User: What chemical problem does this site pose for a binder?

Advisor: The target, a polymerase beta nucleotidyltransferase domain-containing protein from Ectothiorhodospiraceae, mixes aspartates, arginines and exposed hydrophobic side chains. A binder must cover the greasy patches without stranding charges. All structures here, and every gain, loss or tie, are computational estimates rather than measurements.

User: The target sequence is: MILEMSDSPLATLLRTRLAEQDAVIAAYLFGSHARGEAGPDSDIDLAVLTTEPMSRSLLDPLARLEMDLSDTPGRRVDLVDLHSAPPDLVHRILRDGHLLLDRDPDRRAVFEVAARNAYFDVLPYLQEYRRGARSH

The starting nanobody, numbered sequentially along its chain, is: QVQLVESGGGLVQAGGSLRLSCAASGIPIRFYPMAWYRQDPGKQRALVARISRGGRTTYDDSVKGRFTISRDNAKNTVHLQMNSLKPEDTAVYYCNADLFGDGDDYWGQGTQVTVSS

Folding the sequences together gives this model.
Amino acid sequence: MILEMSDSPLATLLRTRLAEQDAVIAAYLFGSHARGEAGPDSDIDLAVLTTEPMSRSLLDPLARLEMDLSDTPGRRVDLVDLHSAPPDLVHRILRDGHLLLDRDPDRRAVFEVAARNAYFDVLPYLQEYRRGARSH
Amino acid sequence: QVQLVESGGGLVQAGGSLRLSCAASGIPIRFYPMAWYRQDPGKQRALVARISRGGRTTYDDSVKGRFTISRDNAKNTVHLQMNSLKPEDTAVYYCNADLFGDGDDYWGQGTQVTVSS
């Protein structure tokens, strides 16, 4: 019955465009649009898992995908490469994001386990930093 | 590990300008919306300016047209250009990296800005 973001016109459009990119094996909508809090000028936050980690030479393909996606919905799409994103961001995307595309469930599951492990490795340091900064 | 360090604060006369800088280490800021908050003594921190990962900016009404937030992802820095400063702009200014707004954000230690009449 309910996959609110997966049924929306925006989610359908994004899924269709992402599916045209053979290198994208999974994609998540996150941020204000995933929370239903987007305003008229909110950027669209997307995270992608690709078949290979992005390199500097491949950055142009990611930037091109970002531009192509932005033209379709008429507003800016901010694309995150899940291979290069920090563990705390990946954790939040997997916890709070909405899965838009899942072309390879087995590879996605392996990535998600690895991401969870990476997050727990850094969690104690993140908690100490946040506690110190907030004490003012 | 993760550190946000503000600089550029100080004492300035009303009508003057300051440029605040926030240098980040341990996190690549290109992945985070960044913001400046300010705090008057005895009050809660209040949003001053925000810049999305893609560069879209928003401002508190009290600073629109006077302050400009910018980011340099390559240098891992965020700036707040403050022009036409007023005594009511006197506060501690904090750099913030916030993606979800749930209180587990990264914060700097703050830099004092004092605007004299």

Each candidate edits the parent, the best nanobody so far. In CDR1, Phe31 packs against target Ser84, Ala85, Pro86 and Leu89. What does Phe31Leu do?

Advisor: Predicted affinity is lower, and no reliable pose emerges. Hydrophobicity alone apparently cannot replace the ring.

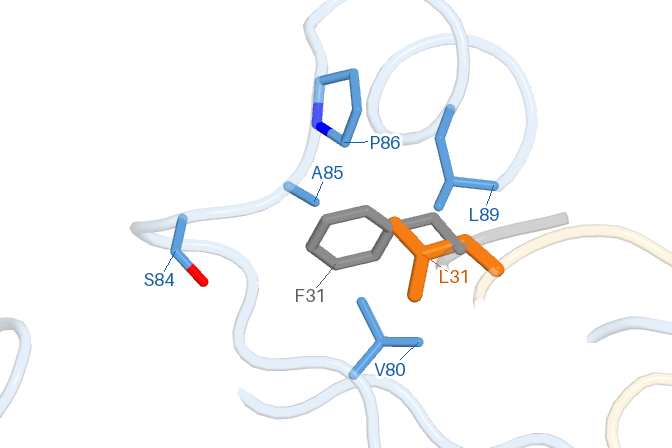
Phe31Leu near target Pro86 and Leu89, with the old side chain gray, the new orange and the target blue. Throughout, dashed lines are the polar contacts of just the one model drawn; the text counts only contacts that most of the models share.

User: What about Phe31Asp with Tyr106Asp? In CDR3, Tyr106 hydrogen-bonds to target Asp88 and rests on Tyr129.

Advisor: The modelled interaction gets weaker, with an uncertain pose. Either new carboxylate could be unwelcome, one beside hydrophobic residues and the other near an acid.

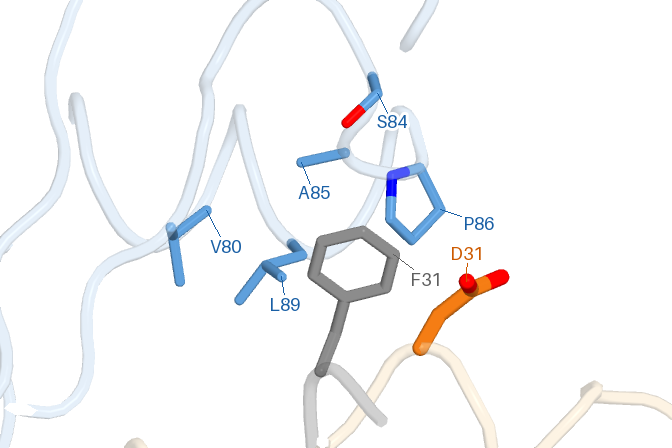
Phe31Asp beside target Ala85, Pro86 and Leu89.

User: And Phe31Ser with Asp102Ser? CDR3's Asp102 forms salt bridges with target Arg92 and Arg95.

Advisor: This pair is expected to enhance affinity and becomes the parent. Ser31 touches only target Pro86, Ser102 hydrogen-bonds to Arg92, and nanobody Leu99 gains packing against that arginine. Smaller side chains may let the loops settle, but neither edit can be credited alone.

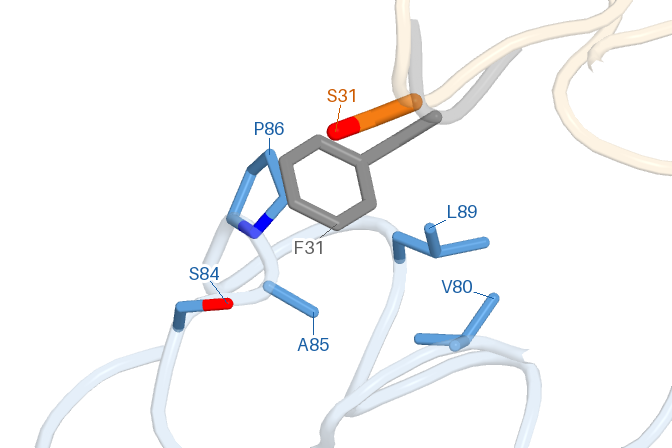
Phe31Ser beside target Ala85, Pro86 and Leu89.

User: CDR3's Phe100 now packs against target Phe30, Gly31, Asp45 and Leu89. How does Phe100Gly fare?

Advisor: Predicted affinity is much higher, making this the new parent. The Gly100 backbone hydrogen-bonds to target Arg35. Nanobody Arg53 gains a salt bridge to target Asp78 and packing on Val80, and its own backbone now makes the hydrogen bond to Asp78. The ring probably crowded this area despite its contacts.

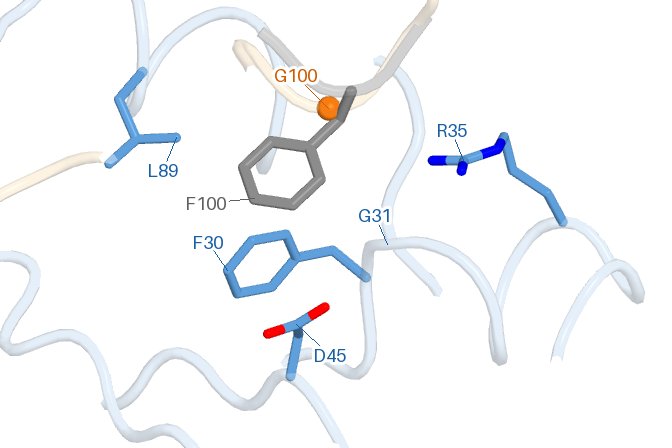
Phe100Gly near target Phe30, Arg35 and Asp45.

User: What of Arg56Tyr with Ser102Asp? CDR2's Arg56 pairs with target Asp43 and lies against Arg76, while Ser102 has no steady contact in this parent.

Advisor: The modelled interaction gets stronger, and both edits carry forward. Tyr56 packs against and hydrogen-bonds to target Arg76, and Asp102 restores the salt bridge to Arg92. Removing a positive charge beside one arginine and adding a negative charge beside another could each help.

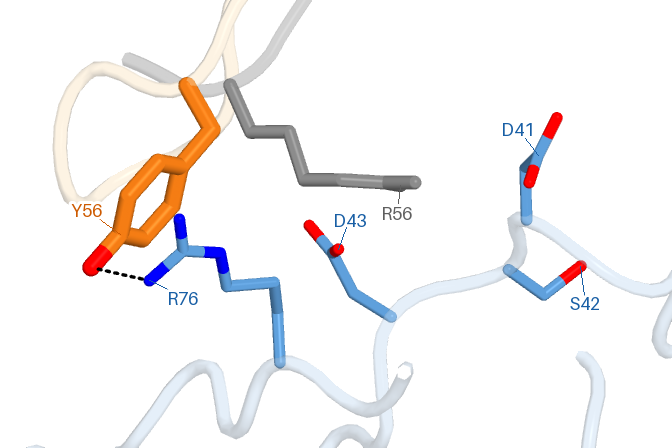
Arg56Tyr near target Asp43 and Arg76.

User: CDR2's Arg53 forms salt bridges with target Asp45 and Asp78 and packs against Phe30 and Val80. What happens with Arg53Leu?

Advisor: Predicted affinity is far lower, with no dependable pose, so the parent stays. Leucine offers packing but presumably leaves both aspartates without their partner.

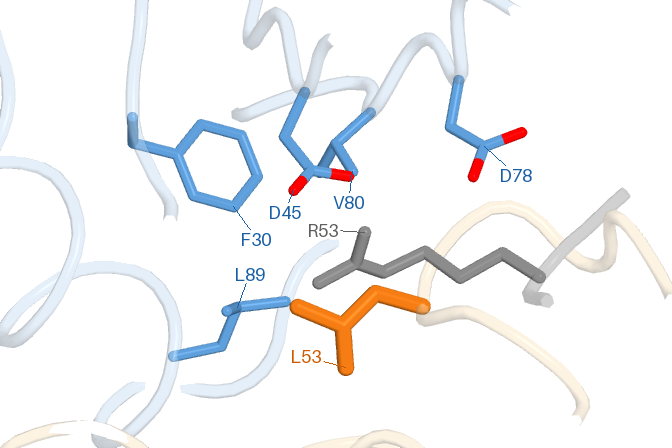
Arg53Leu near target Asp45, Asp78 and Val80.

User: And Asp105Glu with Tyr106Gly in CDR3? Asp105 only grazes target Tyr129, while Tyr106 engages both it and Asp88.

Advisor: The modelled interaction gets much weaker, and the placement is uncertain. Losing the tyrosine's ring and hydroxyl is the likelier cause, though the edits are not separated.

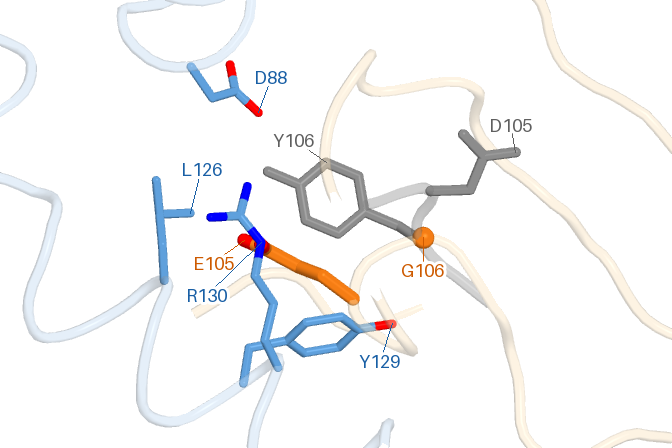
Tyr106Gly and Asp105Glu laid onto the parent's pose, near target Asp88 and Tyr129.

User: Consider Tyr56Phe with Tyr106Glu. The tyrosines hydrogen-bond to target Arg76 and Asp88, respectively.

Advisor: Together they are expected to reduce affinity sharply, and no convincing pose forms. Both hydroxyls disappear, and the glutamate may also repel target Asp88.

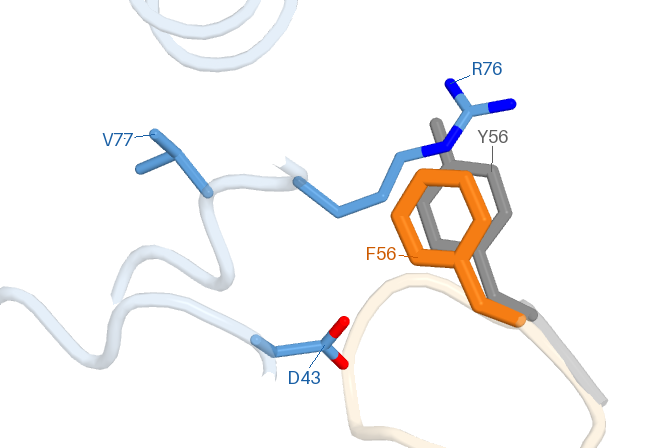
Tyr56Phe laid onto the parent's pose, near target Asp43 and Arg76.

User: What about Ser31Val with Asp104Asn? Ser31 touches target Pro86, and CDR3's Asp104 forms salt bridges with target Arg92 and Arg130.

Advisor: Predicted affinity is much lower, without a settled pose. Asparagine keeps aspartate's shape but loses the charge that suits two arginines. Valine's branching may also contribute.

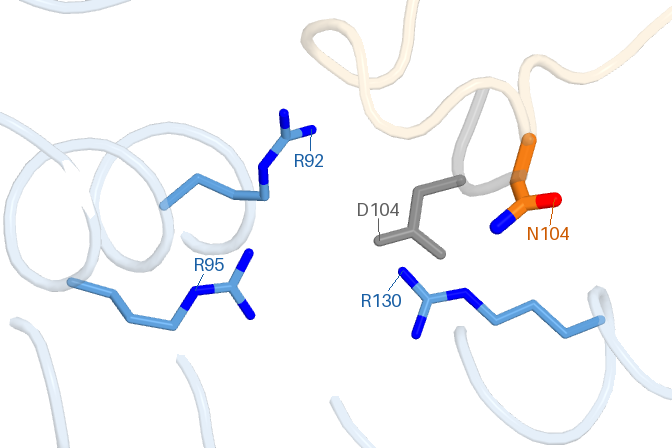
Asp104Asn near target Arg92 and Arg130.

User: And Ile27Lys with Asp104Tyr? CDR1's Ile27 has no lasting target contact, whereas Asp104 holds those two arginines.

Advisor: The modelled interaction gets far weaker, leaving the pose unresolved. The lost salt bridges are plausible culprits, but lysine could also disturb CDR1.

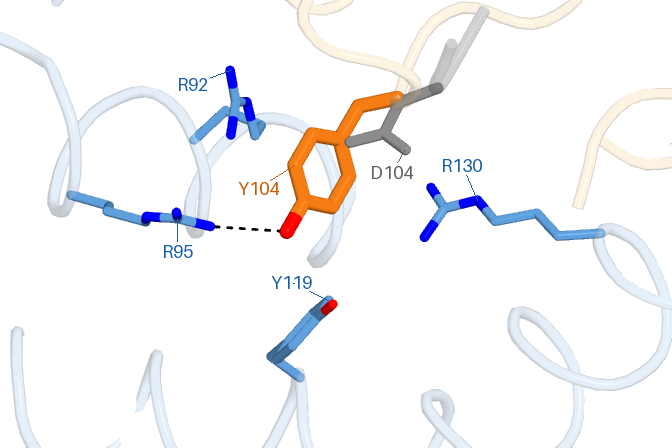
Asp104Tyr near target Arg92 and Arg130.

User: CDR1's Tyr32 packs against target Pro86 and Asp88 and hydrogen-bonds to the latter. What does Tyr32Ser do?

Advisor: It is expected to reduce affinity greatly and yields no trustworthy pose. Serine keeps a hydroxyl, but probably lacks the reach to deliver it and has no ring to cover the proline.

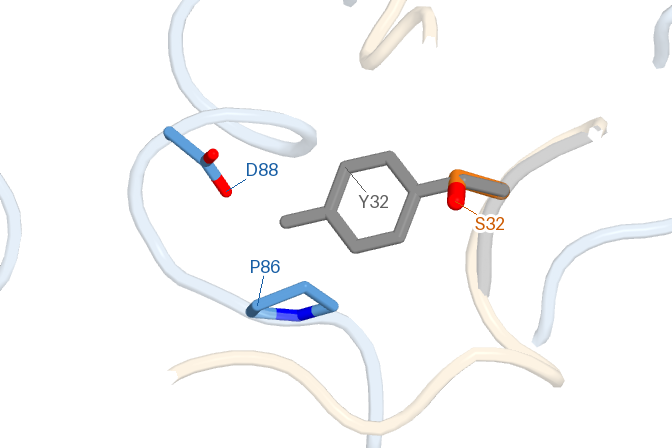
Tyr32Ser laid onto the parent's pose, beside target Pro86 and Asp88.

User: How about Gly100Thr with Asp102Pro? Gly100 now just brushes target Arg35 and Arg92, and Asp102 pairs with Arg92.

Advisor: Predicted affinity is lower. Thr100 packs against target Phe30 and Asp45, and Pro102 makes a backbone hydrogen bond to Arg92 in place of the salt bridge. Nanobody Tyr32 loses its packing on target Asp88, and Tyr56 its hydrogen bond to Arg76. Added bulk or a stiffer loop may shift the whole fit.

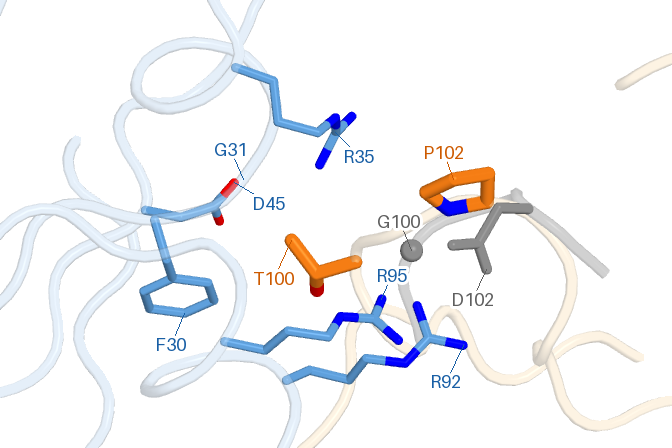
Gly100Thr and Asp102Pro near target Phe30, Asp45 and Arg92.

User: What about Ile27Leu alone, where isoleucine makes no steady target contact?

Advisor: The modelled interaction gets much weaker, with no reliable pose. The contacts do not explain this, although isoleucine might support CDR1's shape.

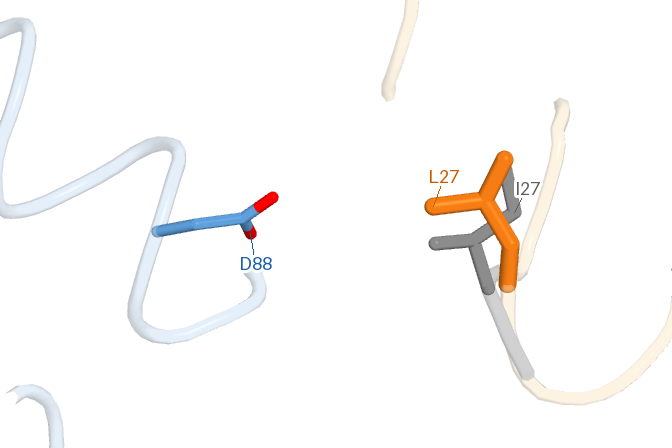
Ile27Leu with target Asp88.

User: And Ser31Ile with Arg53His? Ser31 meets target Pro86, while Arg53 bridges Asp45 and Asp78.

Advisor: Far lower affinity is predicted, and the pose is in doubt. Histidine is shorter and mostly uncharged, so it is unlikely to serve both acids. Isoleucine's share is unknown.

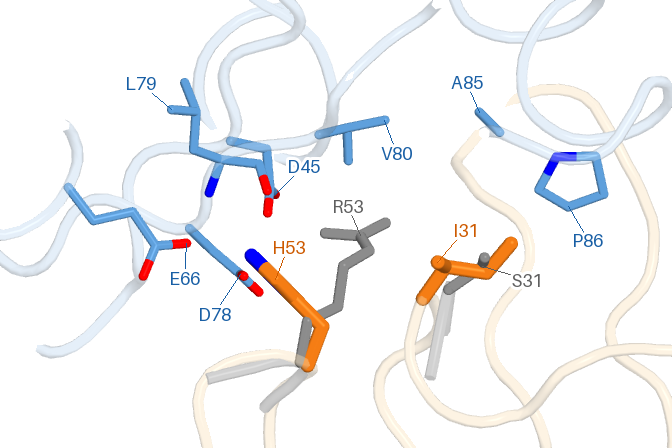
Arg53His and Ser31Ile laid onto the parent's pose, near target Asp45, Asp78 and Pro86.

User: What does Tyr32Arg do to the contact with target Pro86 and Asp88?

Advisor: It is expected to reduce affinity steeply, with no credible pose. Arginine could in principle pair with the aspartate, so this and the serine result suggest that tyrosine's shape matters more than polarity alone.

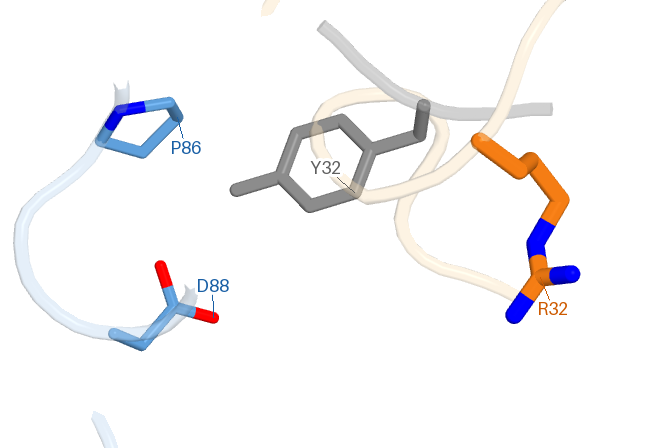
Tyr32Arg beside target Pro86 and Asp88.

User: Take Pro28Ala with Asp102Asn. CDR1's Pro28 packs against target Pro86, and Asp102 pairs with Arg92.

Advisor: Predicted affinity is much lower, and no clear pose appears. Alanine may loosen CDR1, while asparagine gives up the salt bridge. An earlier candidate improves with serine at 102, so charge loss may not be the whole explanation.

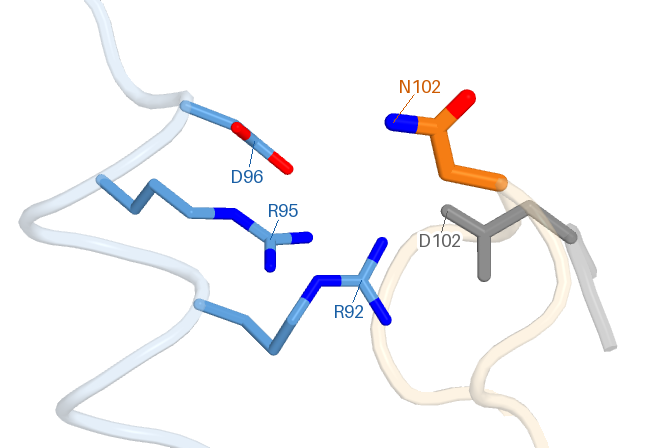
Asp102Asn near target Arg92 and Arg95.

User: And Ser31Leu with Tyr56Thr, where the current residues touch target Pro86 and Arg76, respectively?

Advisor: The modelled interaction gets far weaker, without a dependable pose. Threonine probably cannot match tyrosine's reach along the arginine, and leucine at 31 is already unfavorable in the starting design.

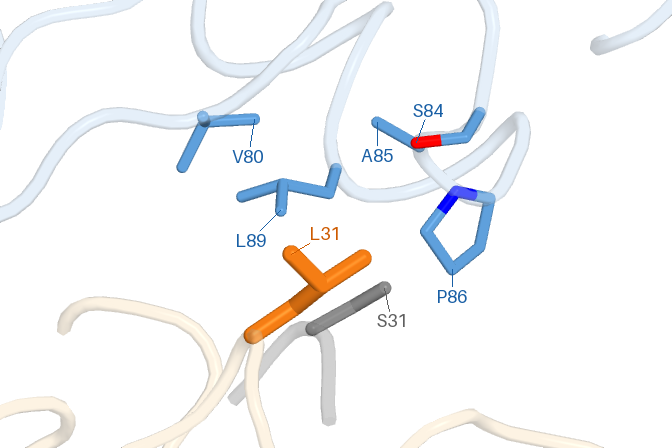
Ser31Leu beside target Ala85, Pro86 and Leu89.

User: What about Leu99Tyr with Gly100Arg? CDR3's Leu99 nestles against target Asp88, Leu89 and Arg92, while Gly100 skims Arg35 and Arg92.

Advisor: This pair is expected to reduce affinity greatly, and its placement is uncertain. Both edits add bulk where space seems limited, and Arg100 would bring positive charge near the target's arginines.

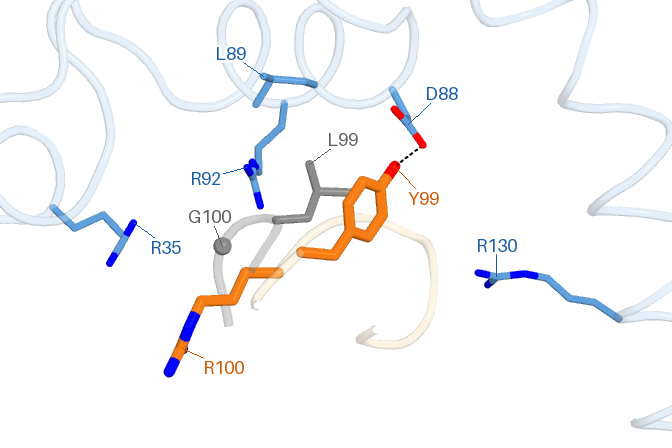
Leu99Tyr and Gly100Arg near target Arg35, Leu89 and Arg92.

User: Which design comes out best overall?

Advisor: The parent carrying Phe31Ser, Arg56Tyr and Phe100Gly, with Asp102 restored. Its predicted affinity is far higher than the starting nanobody's, though the modelled interface is only moderately confident.

Its sequence is: QVQLVESGGGLVQAGGSLRLSCAASGIPIRSYPMAWYRQDPGKQRALVARISRGGYTTYDDSVKGRFTISRDNAKNTVHLQMNSLKPEDTAVYYCNADLGGDGDDYWGQGTQVTVSS

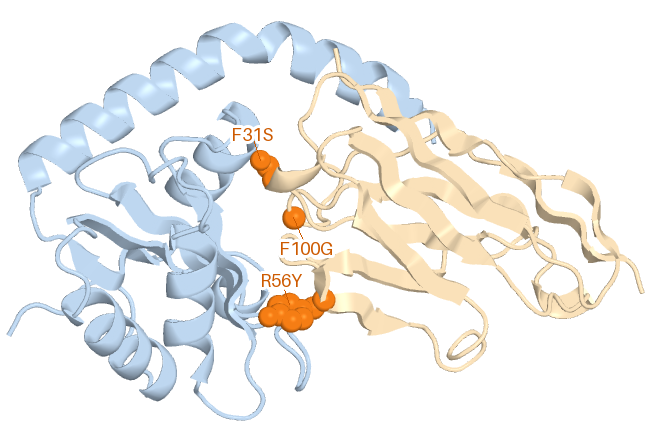
The final complex, target pale blue and nanobody pale orange, with side chains that differ from the start as orange spheres.

User: So what does this target want from a binder?

Advisor: The predictions favor matched charges, well-placed tyrosines and room around position 100. Single edits give the clearest support for nanobody Arg53 between target Asp45 and Asp78, Tyr32 against target Pro86 and Asp88, and glycine rather than phenylalanine at 100. They also favor keeping nanobody Ile27, for reasons the contacts leave open.

Paired edits, less conclusively, favor nanobody Asp102 and Asp104 facing target Arg92 and Arg130, Tyr56 along target Arg76, and Tyr106 spanning target Asp88 and Tyr129. They also support Leu99 against target Leu89, with Pro28 and a small Ser31 beside target Pro86.

The edits to avoid, on these predictions, are those that neutralize nanobody positions 53 or 104, replace the contacting tyrosines, put aliphatic bulk at 31 or refill the space at 100.